Mutations in a minibinder against an alanine racemase domain protein

The target was a bacterial alanine racemase N-terminal domain-containing protein, or possibly one domain of it.

Target sequence: MPVYLDPQSLGLQPQTIIEEIDCNTIAIVIHRKSRIIMADGKKILAKAEKITNALPDRKVILKTSAPVCRKTLQYLAVNGIEISNY

Starting binder sequence: DYQVLAVVLILKAIFKAIVKMEGKISLATGQNIARRLRQAVKRLAKRNPKLDVTAAELQNLLDAESESEFFDTAREFVEWLQEEEVKTRQEINN

Here is the predicted structure of the unmutated complex.
Amino acid sequence: MPVYLDPQSLGLQPQTIIEEIDCNTIAIVIHRKSRIIMADGKKILAKAEKITNALPDRKVILKTSAPVCRKTLQYLAVNGIEISNY
Amino acid sequence: DYQVLAVVLILKAIFKAIVKMEGKISLATGQNIARRLRQAVKRLAKRNPKLDVTAAELQNLLDAESESEFFDTAREFVEWLQEEEVKTRQEINN
């Protein structure tokens, strides 16, 4: 059973899906068919920064069913966001 | 699938033209065009599910929150369409 966090307690919009993967790792979850593009990457990083500000000892990852375009993958990786495809 | 190829080629031509109009059309105008195109592709997708992903990619243009984001997204969409064209031609030839 996935454990979800309240996005608003982290300063995030209510539609944001935040999963606690384990005690050290929090995932931003995006389930969709379309690619994760640079506009998404910028928004994901902004959300990750808000999570880190609220929970500074937690690692933030992107958990997604979507393909991630190469440019966006590199952008997220350079900024410390690992990707978990499912 | 010749219908997928035709749709991809038409959308590529349209969005290449839209990209060239950056600074000349508003976000609202660009999104209205994208919305109409997405609706048309969705109708085709009812009988050709391979077009569902194309309709989903068009939604990214409607999700743009600024003119700059819209046109960046349109350029990325053109790149995606070029990739889809190559893939679809390969599938037809196999």
């Amino acid at each position: 059973m996935p454990v979800y966090l309240d996005p608003q307690s982290l300063g995030l919009q209510p539609q944001t899906i935040i999963e606690e993967i384990d005690c050290n790792t929090i995932a931003i979850v995006i389930h969709r068919k379309s690619r994760i593009i640079m506009a998404d990457g910028k928004k994901i990083l902004a959300k990750a920064e808000k999570i880190t500000n609220a929970l500074p000892d937690r690692k933030v990852i992107l958990k997604t069913s979507a393909p991630v375009c190469r440019k966006t993958l590199q952008y997220l990786a350079v900024n410390g966001i690992e990707i978990s495809n499912y | 699938d010749y219908q997928v190829l035709a749709v991809v080629l038409i959308l590529k031509a349209i969005f290449k033209a839209i990209v060239k109009m950056e600074g000349k059309i508003s976000l609202a105008t660009g999104q209205n065009i994208a919305r109409r195109l997405r609706q048309a592709v969705k109708r085709l997708a009812k009988r050709n599910p391979k077009l569902d992903v194309t309709a989903a990619e068009l939604q990214n243009l409607l999700d743009a929150e600024s003119e700059s984001e819209f046109f960046d997204t349109a350029r990325e969409f053109v790149e995606w369409l070029q990739e889809e064209e190559v893939k679809t031609r390969q599938e037809i030839n196999n």

All structures and binding effects here were computed, and experiments might show otherwise.

The first variant, N60D+E65G, gave a predicted loss against the starting design, which served as the baseline. Asn60, on the binder's third helix, had rested against target Ile37, while Glu65, in a binder loop, had only grazed target Lys43. The variant could not be placed reliably on the target, so its new contacts were unknown.

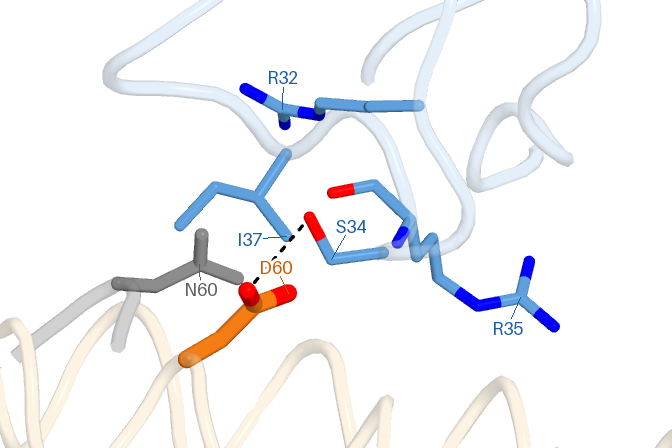
N60D is shown near target Arg32, Ser34, Arg35 and Ile37, with the old side chain gray, the new one orange and target residues blue. Here and below, any dashes link polar atoms that lie close in one sampled model; a bond that most other predictions lack is treated as absent in the text.

N60D alone was also disfavored by the calculation, so the loop mutation was not needed for a loss. Aspartate keeps the shape of asparagine but carries a negative charge, which may have been costly beside the nonpolar target Ile37. No dependable structure emerged to confirm this.

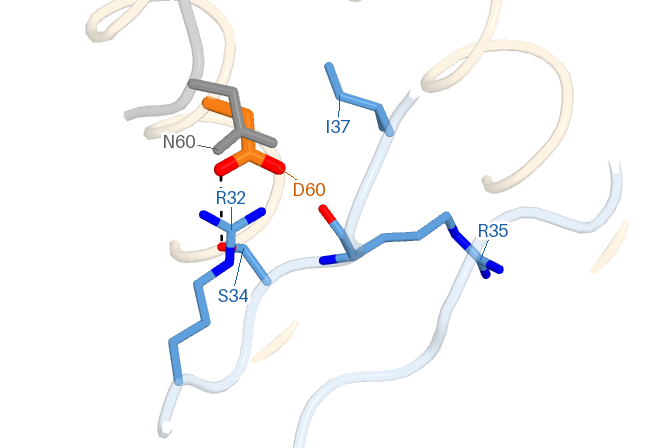
N60D is shown with target Arg32, Ser34, Arg35 and Ile37.

T73F was predicted to be harmful. Thr73, on the binder's fourth helix, had also lain against target Ile37. Although phenylalanine often pairs well with isoleucine, its ring may have been too bulky here, and the variant's position was uncertain.

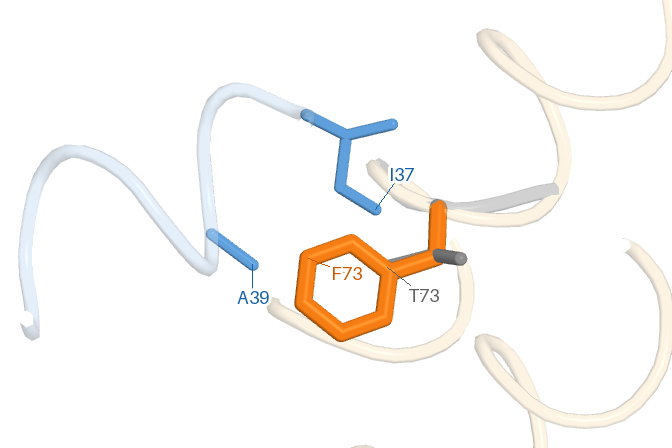
T73F is overlaid on the baseline pose beside target Ile37 and Ala39.

The E57T+E76Y variant was predicted to bind more weakly. Binder Glu57, on the third helix, had touched target Ser34 and held target Arg35 through a salt bridge and a hydrogen bond to its backbone. Binder Glu76, on the fourth, had contacted target Met38 and hydrogen-bonded to its backbone. With the new geometry unresolved, removal of either carboxylate could have been responsible.

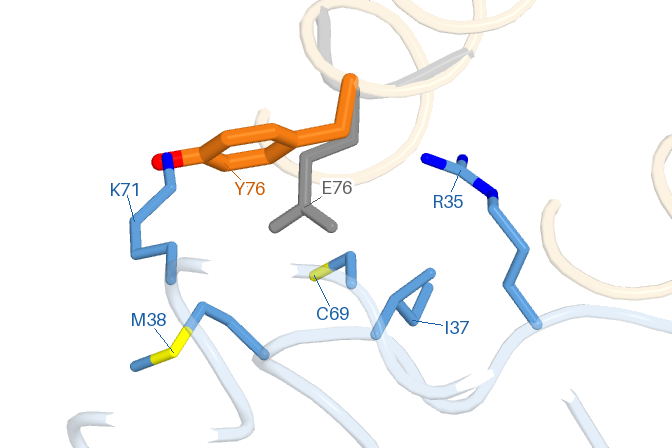
E76Y is overlaid on the baseline pose near target Arg35, Ile37 and Met38.

N60L+E65K+E76Y brought another predicted loss, with no clear binding arrangement. It replaced the binder's polar partners for target Ile37 and Met38 and put a positive charge in the loop near target Lys43. These effects could not be separated.

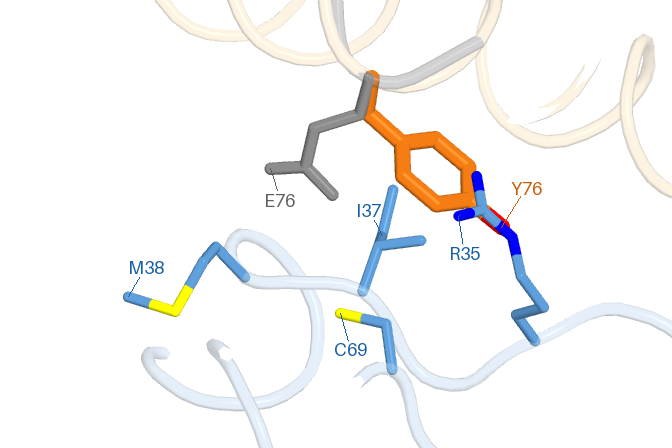
E76Y is superimposed on the baseline pose with target Arg35, Ile37, Met38 and Cys69.

The calculation disfavored E69Q. Glu69, on the binder's fourth helix, had sat against target Ala39 and formed a salt bridge with target Lys43. Glutamine is similar in size but neutral, so the charge probably mattered, although the new contacts could not be assigned.

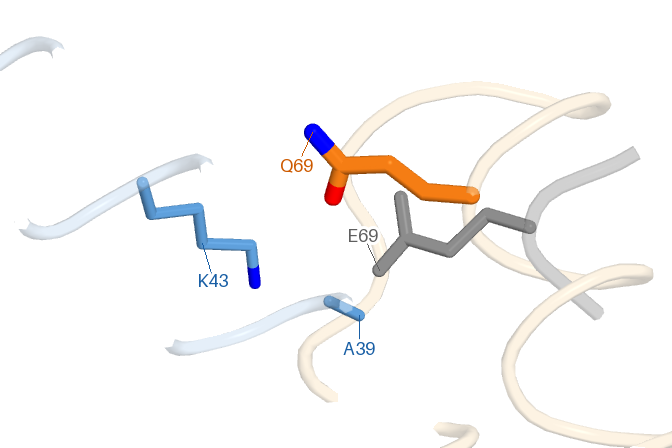
E69Q is shown beside target Ala39 and Lys43.

T54I+E65D+E76D left predicted binding about unchanged and was not kept. Thr54, on the binder's third helix, had made no lasting target contact, and the other mutations shortened acidic side chains near target Lys43 and Met38. Retaining the charges may have made this tolerable, but the variant's placement was doubtful.

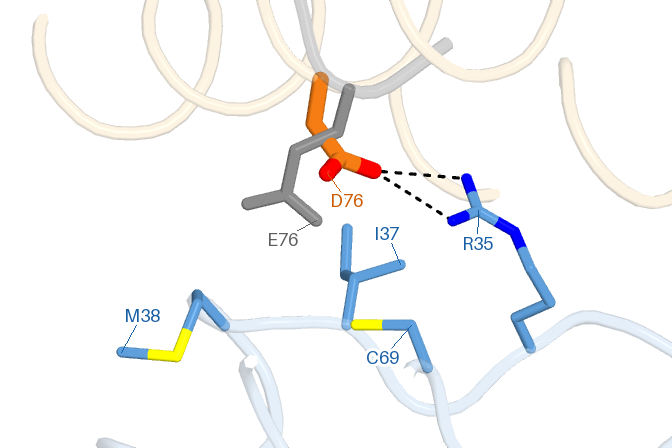
E76D is shown with target Arg35, Ile37, Met38 and Cys69.

A56T+E76W+W80Q was predicted to be harmful. Binder Ala56, on the third helix, had fitted against target Lys33 and Ser34, and binder Trp80, on the fourth, against target Arg35. Crowding at 56, removal of the ring at 80 or loss of the acid at 76 might each have contributed, and there was no trustworthy structure to distinguish them.

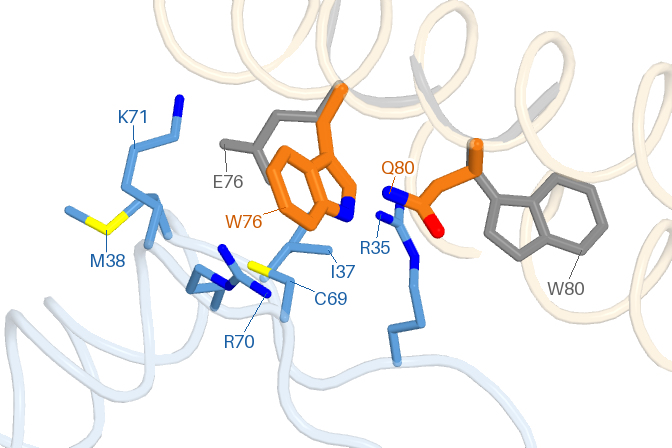
E76W+W80Q is overlaid on the baseline pose near target Arg35, Ile37 and Met38.

E76K produced a predicted loss on its own. Lysine reverses the charge and cannot accept a hydrogen bond, as binder Glu76 presumably had from the backbone of target Met38. Despite an uncertain pose, this suggested why aspartate had been tolerated there.

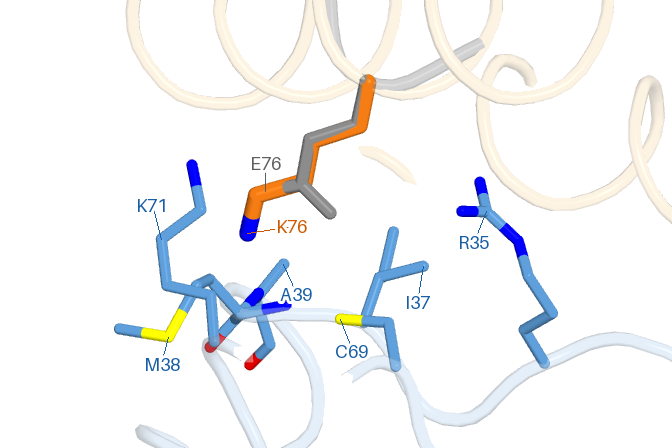
E76K is superimposed on the baseline pose near target Arg35, Met38 and Lys71.

With D52W+E76V, the binder was predicted to bind more weakly, in no well-defined orientation. Asp52, on its third helix, had only brushed target Lys33. Valine at 76 could not supply the side-chain hydrogen bond to target Met38, though the tryptophan may also have carried a cost.

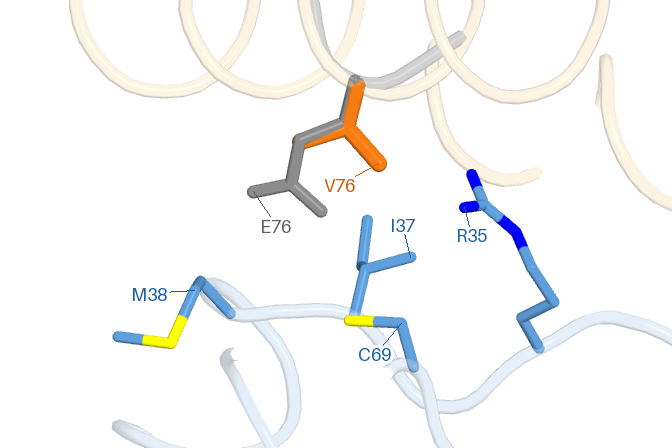
E76V is overlaid on the baseline pose beside target Arg35, Ile37 and Met38.

W80Y was predicted to be harmless but no improvement, so the starting design remained the baseline. Binder Tyr80 lay against target Arg35 as tryptophan had. Aromatic rings are common partners for arginine, and the smaller one apparently sufficed.

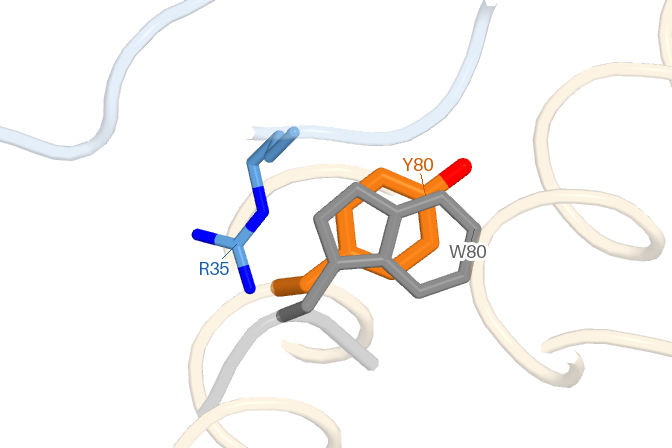
W80Y is shown beside target Arg35.

V19I+N60H+T88L gave a large predicted gain and became the baseline. Where binder Asn60 had met only target Ile37, His60 also lay against target Ser34 and Arg35, and hydrogen-bonded to target Arg32 and the backbone of Arg35. A backbone hydrogen bond from binder Glu76 to target Arg35 disappeared. Binder positions 19 and 88, on the first and fourth helices, had no persistent target contact before or after. Histidine, whose ring offers both a flat packing surface and hydrogen-bonding nitrogens, was thus the likeliest contributor, but no variant isolated it.

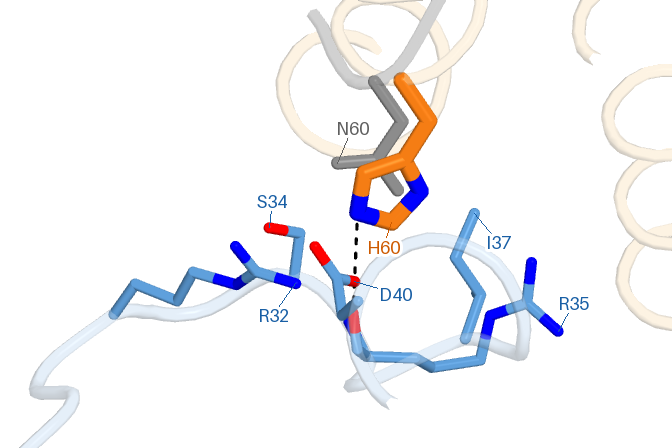
N60H is shown among target Arg32, Ser34, Arg35, Ile37 and Asp40.

H60Y+E69M+E76Y was strongly disfavored by the calculation relative to this new baseline. It removed the binder side chains that had bonded to target Arg32, Arg35, Lys43 and Met38. No reliable complex emerged, and the loss could not be traced to any one mutation.

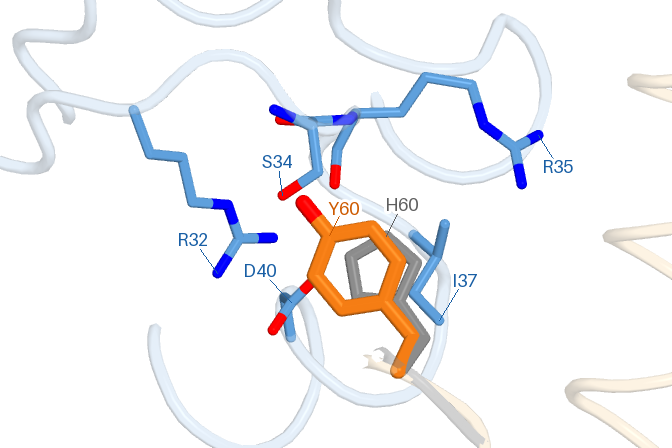
H60Y is overlaid on the baseline pose near target Arg32, Arg35 and Ile37.

E57H caused a large predicted loss. Binder Glu57 had still engaged both the charge and the backbone of target Arg35, and a mostly neutral histidine could not reproduce the salt bridge. That was the probable cause, although the new contacts were undetermined.

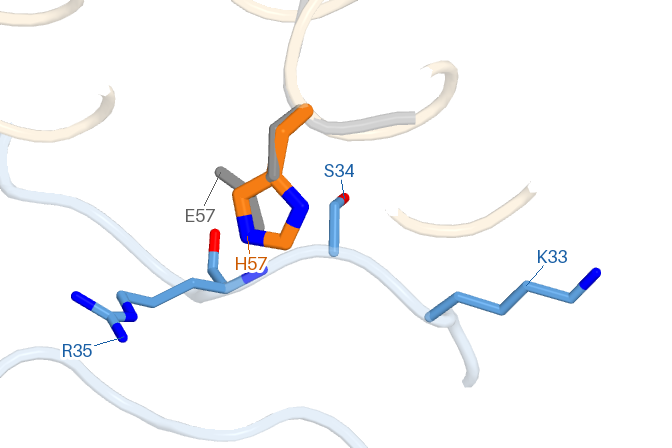
E57H is shown with target Lys33, Ser34 and Arg35.

The E57K+E76F variant was predicted to bind far more weakly and could not be positioned with confidence. Binder Lys57 may have repelled target Arg35, while the side chain of binder Phe76 had no way to hydrogen-bond to target Met38.

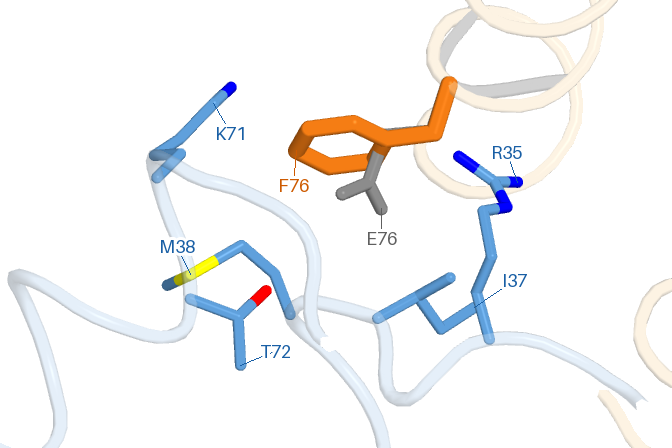
E76F is superimposed on the baseline pose near target Arg35, Ile37 and Met38.

T73N was predicted to be helpful and was carried forward. Binder Asn73 rested against target Ile37 just as threonine had, so the contacts did not explain the gain. Both residues are much smaller and more polar than the phenylalanine tried earlier.

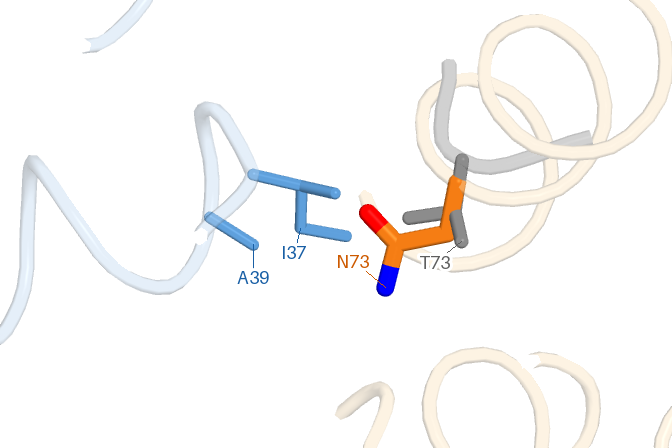
T73N is shown beside target Ile37 and Ala39.

Q39R+L61F was favored by the calculation and joined the baseline. Neither binder position, 39 on the second helix or 61 on the third, touched the target consistently before or after. An indirect effect on the binder's packing or charge was possible, but the contacts offered no explanation.

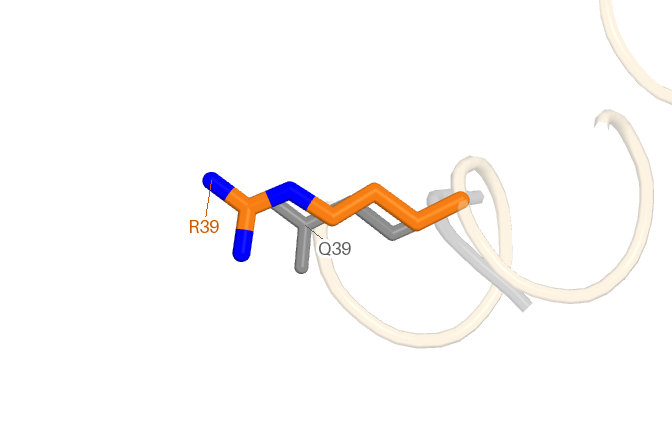
Q39R is shown with no target residue close enough to draw.

N32S+N73T led to a predicted loss and was set aside. Binder position 32, on the second helix, made no stable target contact with either side chain, and binder Thr73 still met target Ile37. The result agreed with the earlier preference for asparagine at 73, though N32S may have contributed.

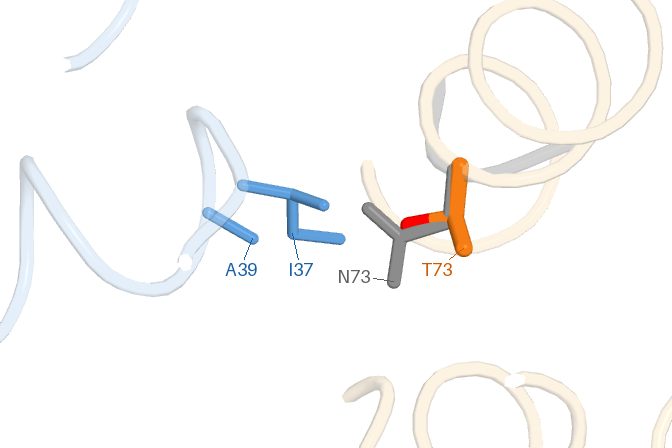
N73T is shown with target Ile37 and Ala39.

The best design overall carried V19I+Q39R+N60H+L61F+T73N+T88L. It was predicted to bind far more tightly than the starting design, with a confidently modelled interface.

Final binder sequence: DYQVLAVVLILKAIFKAIIKMEGKISLATGQNIARRLRRAVKRLAKRNPKLDVTAAELQHFLDAESESEFFDNAREFVEWLQEEEVKLRQEINN

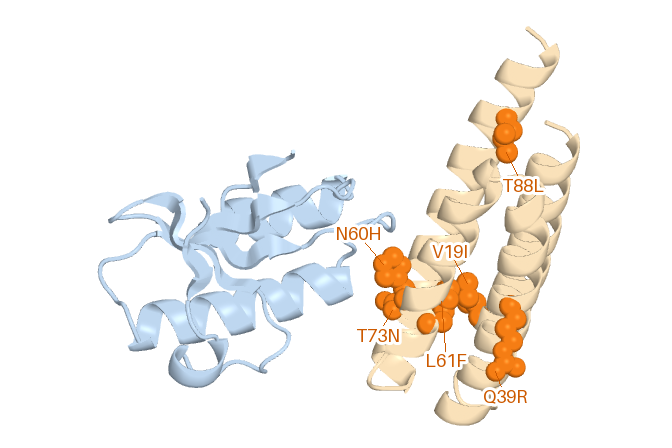
The final complex is shown with the target pale blue, the binder pale orange and the mutated side chains as orange spheres.

The predictions favored a binder whose third and fourth helices met the target stretch from Arg32 to Lys43 with well-placed acids. Binder Glu57 paired with target Arg35, binder Glu69 paired with target Lys43, and binder Glu76 hydrogen-bonded to the backbone of target Met38. A single mutation removing any of these acids was predicted to be harmful, while aspartate at 76 appeared tolerable in one combination. Binder Asp52 also formed a salt bridge with target Lys33 in the final model, but was never tested alone.

Around target Ile37, the calculation preferred compact polar side chains on the binder: asparagine at 73 and, judging by its contacts, histidine at 60. Binder position 80 accepted tryptophan or tyrosine against target Arg35, and the small binder Ala56 remained beside target Ser34. The predictions argued against aspartate at 60, phenylalanine at 73, and neutral or positive replacements for the glutamates at 57, 69 and 76.